Biochemist: The target is a DUF5678 domain-containing protein from Planctomycetota: MNMQEFLKNRQQFCPDELAKYAGKFVAWSPDGSRILASDDDEFRLDATIKASGHDPADVLVSFVPYPDEVILGGGGIVE

The starting binder is a nanobody, numbered sequentially along its chain: DVQLVESGGGLVQPGGSLRLSCAASESTLSGSNMAWYRQGPGEQRELVAVINRYGFTMYADSVKGRFTISRDNAKNMVYLLMSNLRPEDTAVYYCNRFLEGPWGQGTQVTVSS

Predicted complex (target, then binder):
Amino acid sequence: MNMQEFLKNRQQFCPDELAKYAGKFVAWSPDGSRILASDDDEFRLDATIKASGHDPADVLVSFVPYPDEVILGGGGIVE
Amino acid sequence: DVQLVESGGGLVQPGGSLRLSCAASESTLSGSNMAWYRQGPGEQRELVAVINRYGFTMYADSVKGRFTISRDNAKNMVYLLMSNLRPEDTAVYYCNRFLEGPWGQGTQVTVSS
């Protein structure tokens, strides 16, 4: 897995689809193109990641901000 | 508001080494993916290294083989060991949870002969 490819695919993920996970942690596929699992509790994700056929040790997790927030170029959160 | 404090930056000659540290208040960093970012003069902030909660690491191609991210969960610390530094590594370095803000003040690294 390549960091640049992961970030490119993550950035291109459909915003409307991502907004469905607002307020939750999401586990990303190794290439950053798909959400494998989501949960309010970051630690509970491991079981779902395993069920999807992936090793939690190789997976990155991020938090999804609420849909009315705007992130402008630098990762800031603006209401 | 500062929950993460970066330190260890400074002025170093090309080919030199530095170890950056990221200290957190008594938060739950041990369960988080952690990352180092940098922003050079007039540049956008870029992801440099990430470490997941199990110790898996990824690096930007520009630093692979020269930088090492690590963590000490007992001390709630994350580190970036930078070796064989080059002038283009000059930047303010930031530590944060992976793909999260807000940002702290960072620590300045300047590589100059």

How does it sit?

Structural biologist: These structures and outcomes are model predictions, so experiments might disagree. The binder's Asn33, Val50, Met58 and Phe98 surround Leu60 on a target strand. Asn33 and Asn52 hydrogen-bond to the target backbone at Val61 and Ala57, respectively. In CDR2, Arg53 and Tyr54 engage target Asp46, while framework Leu47 rests against target Met3 and Leu7.

Biochemist: With that as the template, how does N33T fare?

Structural biologist: Better, in the prediction, so it becomes the template. Threonine in CDR1 keeps the hydrogen bond to target Val61, although it and binder Met58 no longer touch target Leu60. Binder Arg53 gains contacts with target Glu42 and Phe43, which may explain the benefit.

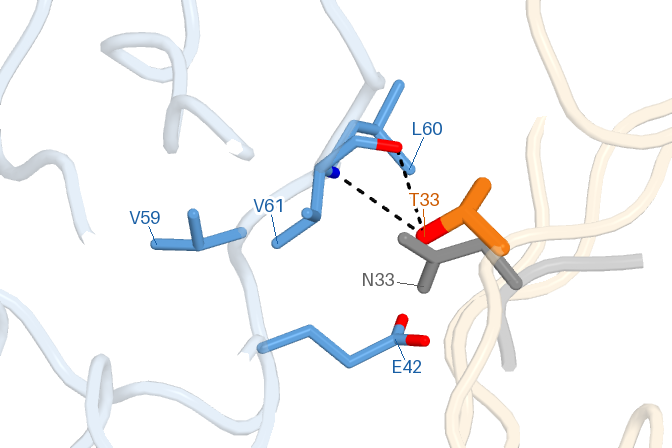
N33T, with the old side chain gray, the new one orange, and target Glu42, Val59, Leu60 and Val61 blue. These views use one predicted model apiece and draw its polar contacts as dashes; only those that persist from model to model count as bonds in the text.

Biochemist: Is V50I an improvement or a regression?

Structural biologist: A large predicted regression. This CDR2 position still touches target Leu60 and adds target Met3. The contacts don't explain the loss, though space may be tight.

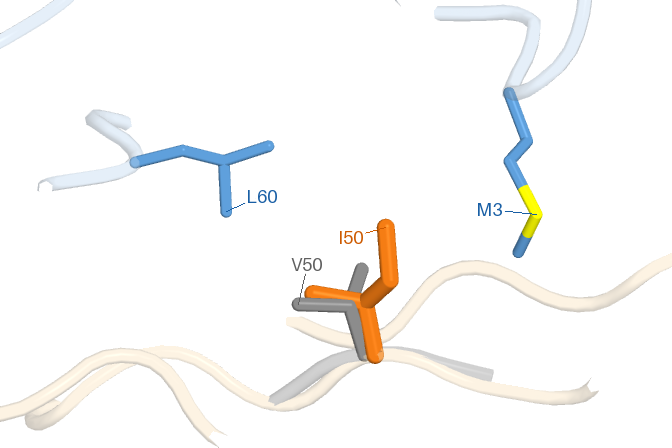
V50I with target Met3 and Leu60.

Biochemist: Does N52Y bind tighter or looser?

Structural biologist: Far looser, as modelled. The template's Asn52 hydrogen-bonds to the backbone of target Ala57 and Val59, whereas the mutant cannot be placed reliably. Tyrosine is probably too bulky to replace that small amide.

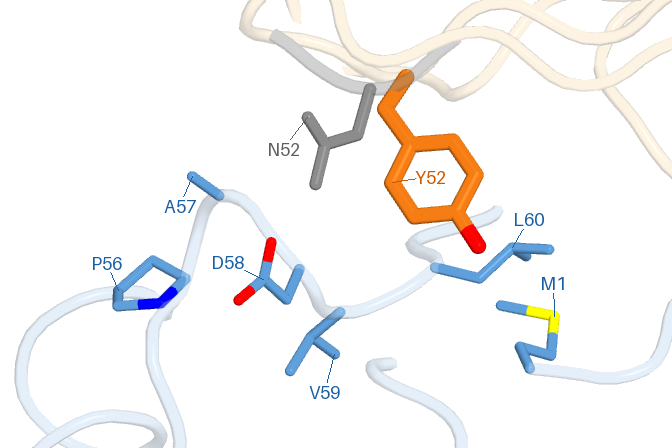
N52Y with target Ala57, Asp58 and Val59.

Biochemist: What happens with P102F?

Structural biologist: Predicted binding weakens. The CDR3 proline has no stable contact, while phenylalanine reaches target Gly75, Gly76 and Val78. However, binder Glu100 leaves target Phe63, so reaching that glycine-rich tail may disturb the loop.

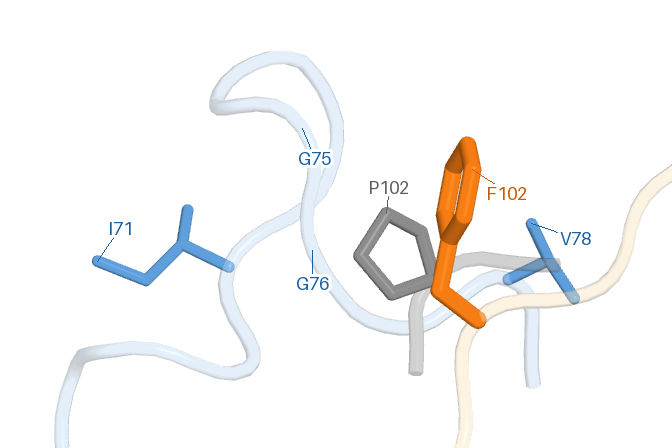
P102F with target Gly75, Gly76 and Val78.

Biochemist: Verdict on G31N?

Structural biologist: Neutral in the prediction, so the template stays. The CDR1 glycine grazes target Glu42 and Phe43; asparagine lies against that phenylalanine without evident benefit.

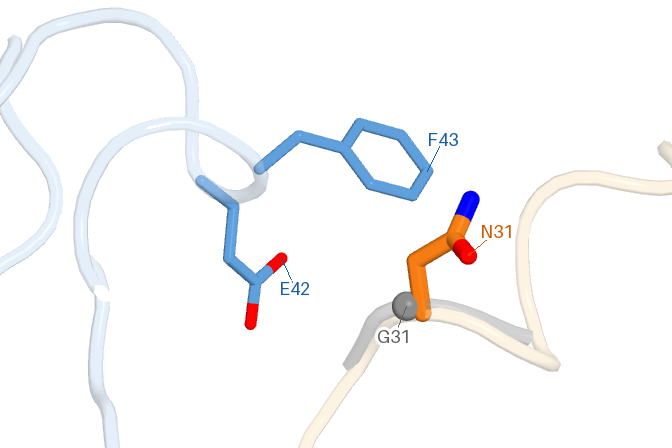
G31N with target Glu42 and Phe43.

Biochemist: How does Y54F compare with the template?

Structural biologist: It is predicted to fare worse. The ring still covers target Pro56 and Ala57, but removing the hydroxyl removes the hydrogen bond to target Asp46, a likely cost. Binder Arg53 also loses its bond to the backbone of target Glu42.

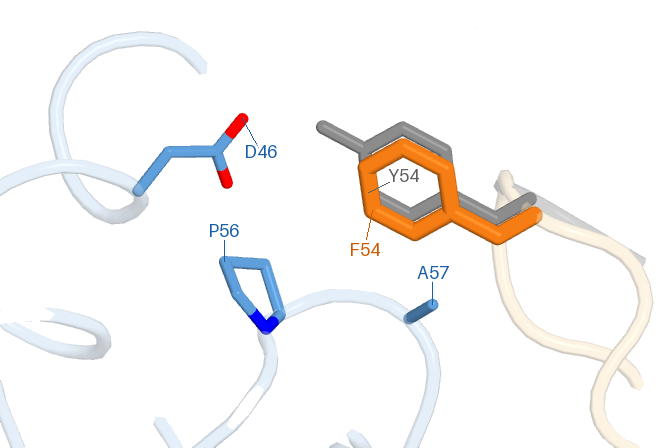
Y54F with target Asp46, Pro56 and Ala57.

Biochemist: Is Y54K a step forward or back?

Structural biologist: A long step back, as computed. Lysine forms a salt bridge with target Asp46 but gives up target Pro56, and binder Arg53 leaves target Phe43. Complementary charge apparently cannot replace the ring's packing.

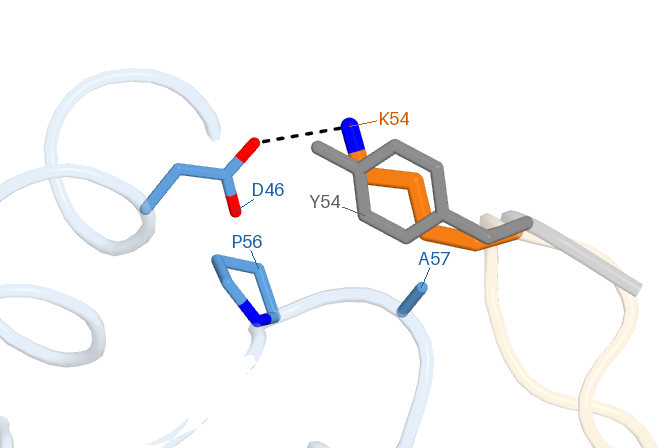
Y54K with target Asp46, Pro56 and Ala57.

Biochemist: Tighter or looser with Y54K, F56Y and M58K together?

Structural biologist: Much looser is the prediction, with no dependable pose. In the template, Phe56 touches target Asp58 and Leu60, and Met58 touches target Met3 and Phe6. Added polarity probably suits that largely hydrophobic surface poorly, although Y54K is already damaging alone.

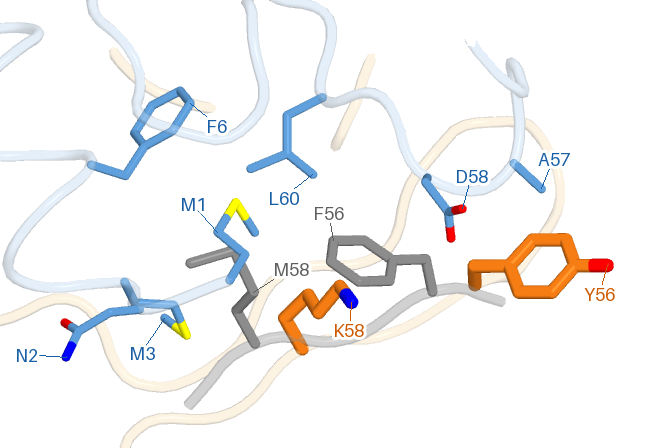
M58K and F56Y with target Met3, Phe6, Asp58 and Leu60.

Biochemist: What does Y54V do to binding?

Structural biologist: It weakens sharply in the model. Valine keeps target Ala57 but loses target Asp46 and Pro56. The binder shifts, and its Arg53 and Phe56 shed contacts, suggesting that tyrosine braces CDR2.

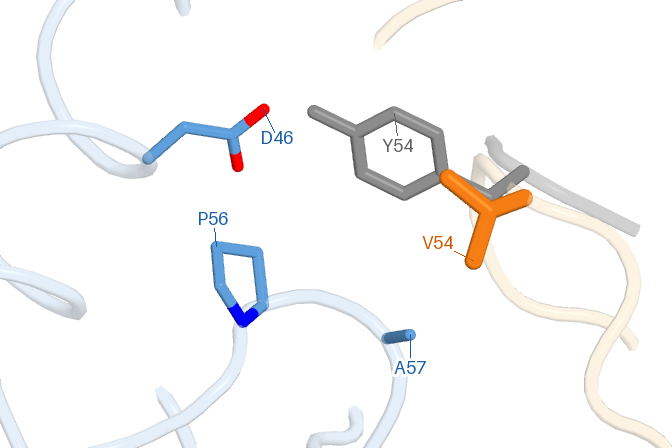
Y54V with target Asp46, Pro56 and Ala57.

Biochemist: Your verdict on V50L, N52R and F98P?

Structural biologist: Predicted to be very detrimental, with no trustworthy placement. The changes replace the binder's backbone-bonding Asn52 and disturb Val50 and Phe98, which both meet target Leu60. Their separate effects are unknown.

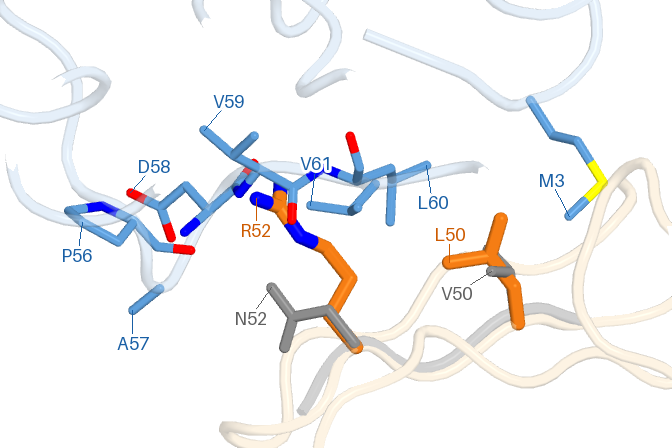
N52R and V50L, laid onto the earlier design's pose, with target Ala57, Val59 and Leu60.

Biochemist: How does the mutant with Y54E, F98I and L99S fare?

Structural biologist: Far worse by prediction, and its pose is uncertain. In the template, Phe98 meets target Phe6 and Leu60, and Leu99 meets target Arg10 and Ser62. Smaller side chains may thin that packing, while glutamate may repel target Asp46.

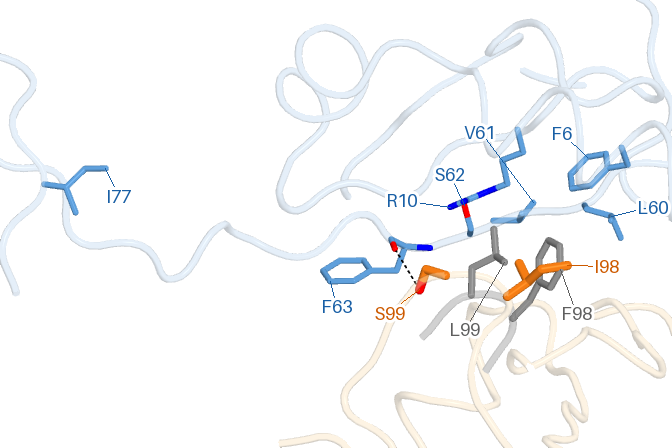
F98I and L99S with target Phe6, Arg10, Leu60 and Ser62.

Biochemist: Are G31H, R53A and F56L an improvement or a regression?

Structural biologist: A large predicted improvement, and all three enter the template. His31 lies against target Glu42 and Phe43, Ala53 gives up arginine's contacts, including the salt bridge to target Asp46, and Leu56 keeps target Asp58. At target Leu60, binder Met58 returns as positions 50 and 56 recede. Histidine may take over arginine's packing on the helix, but no single change can be credited.

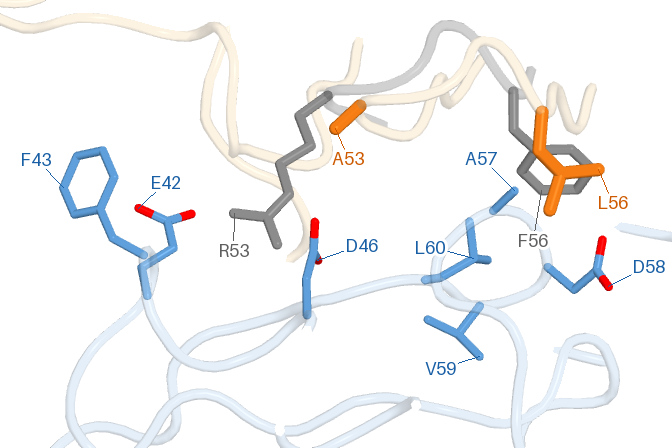
F56L and R53A with target Glu42, Phe43, Asp46, Asp58 and Leu60.

Biochemist: Is F98V tighter or looser than this template?

Structural biologist: Far looser, as modelled. Valine touches target Ser62 instead of Phe6 and Leu60, and binder Met58 also leaves that leucine. Binder Thr33 and Leu99 pick up contacts on this patch, but apparently cannot replace the aromatic ring.

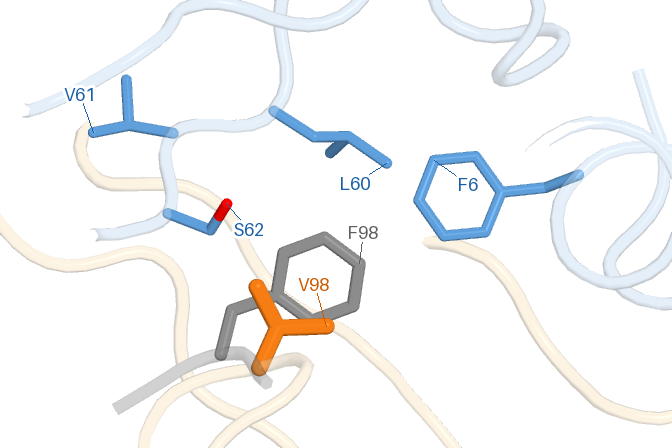
F98V with target Phe6, Leu60 and Ser62.

Biochemist: What if we go with L56I, M58Y and Y59Q?

Structural biologist: Expected binding drops steeply. Ile56 loses target Asp58, Tyr58 trades target Asn2 and Phe6 for Met1, and binder position 59 stays peripheral. The pose moves, and Asn52 loses its bond to target Val59. A rigid ring may fit less well than flexible methionine, though that change isn't isolated.

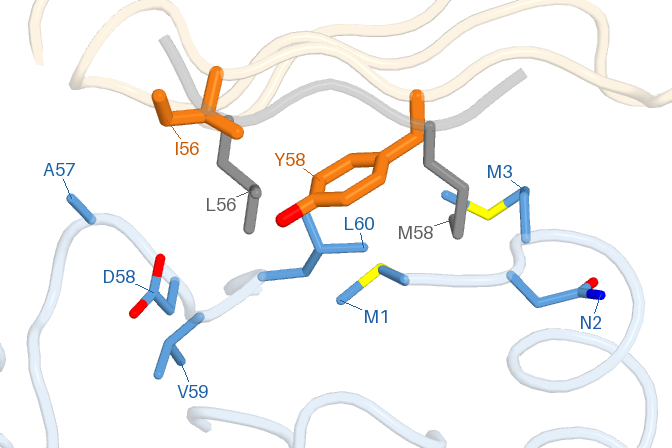
M58Y and L56I with target Met1, Met3, Asp58 and Leu60.

Biochemist: And the verdict on T28S?

Structural biologist: Neutral, as computed, so the template keeps threonine. Serine loses touch with target Phe43, suggesting this CDR1 contact contributes little.

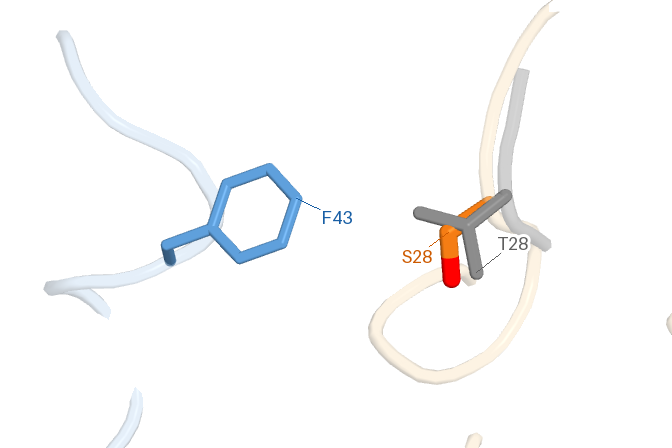
T28S with target Phe43.

Biochemist: How do H31M, V50Y and L99W fare together?

Structural biologist: Far worse in the prediction. Met31 trades target Phe43 for Asp46, Tyr50 presses against target Met3 and Leu60, and Trp99 loses target Ser62. The binder shifts, and its Met58 leaves target Phe6, perhaps displaced by the added bulk.

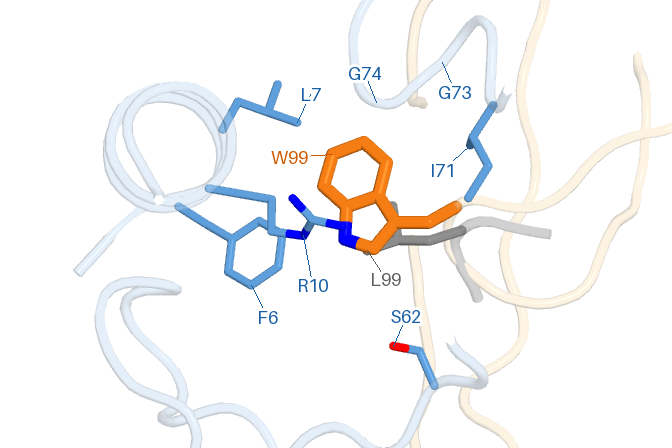
L99W with target Phe6, Arg10 and Ser62.

Biochemist: Improvement or regression with T33V, N52W and G101Y?

Structural biologist: A large predicted regression, without a reliable pose. Valine lacks threonine's hydroxyl for bonding to target Val61, and tyrosine adds bulk where glycine only brushes target Ile71. Tryptophan probably disrupts the binder's Asn52 backbone bonds, echoing N52Y, but the blame cannot be divided.

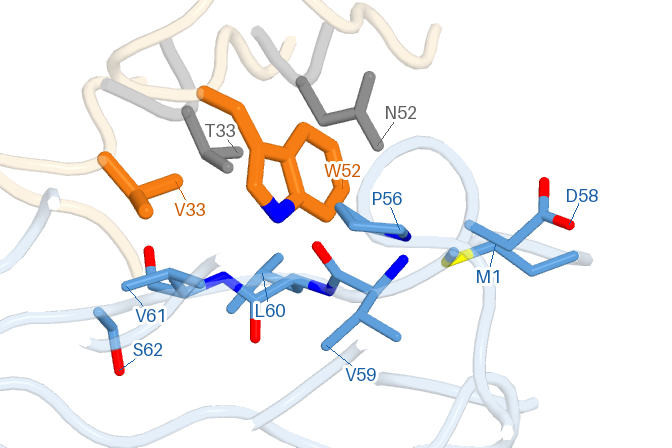
N52W and T33V with target Val59, Leu60 and Val61.

Biochemist: Which design is best overall?

Structural biologist: The one carrying G31H, N33T, R53A and F56L, predicted to bind far better than the start: DVQLVESGGGLVQPGGSLRLSCAASESTLSHSTMAWYRQGPGEQRELVAVINAYGLTMYADSVKGRFTISRDNAKNMVYLLMSNLRPEDTAVYYCNRFLEGPWGQGTQVTVSS

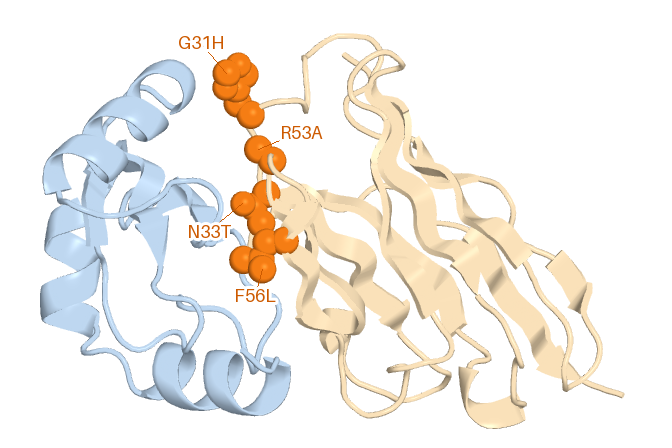
The final complex, with the target pale blue, the binder pale orange, and side chains differing from the start as orange spheres.

Biochemist: So what does this target want from a binder?

Structural biologist: The predictions favor small hydrogen-bonding side chains against its backbone: Thr33 for target Val61, and Asn52 for target Ala57 and Val59. They favor Tyr54, whose ring covers target Pro56 while its hydroxyl reaches target Asp46. Aromatic Phe98 and flexible Met58 suit the hydrophobic patch around target Phe6 and Leu60, flanked by binder Leu47 and Leu99. The binder's His31, Ala53 and Leu56 are favored as a set.

They disfavor enlarging binder positions 50 and 52, removing the rings at 54 and 98, and putting phenylalanine at 102. An added contact or salt bridge does not by itself improve predicted binding.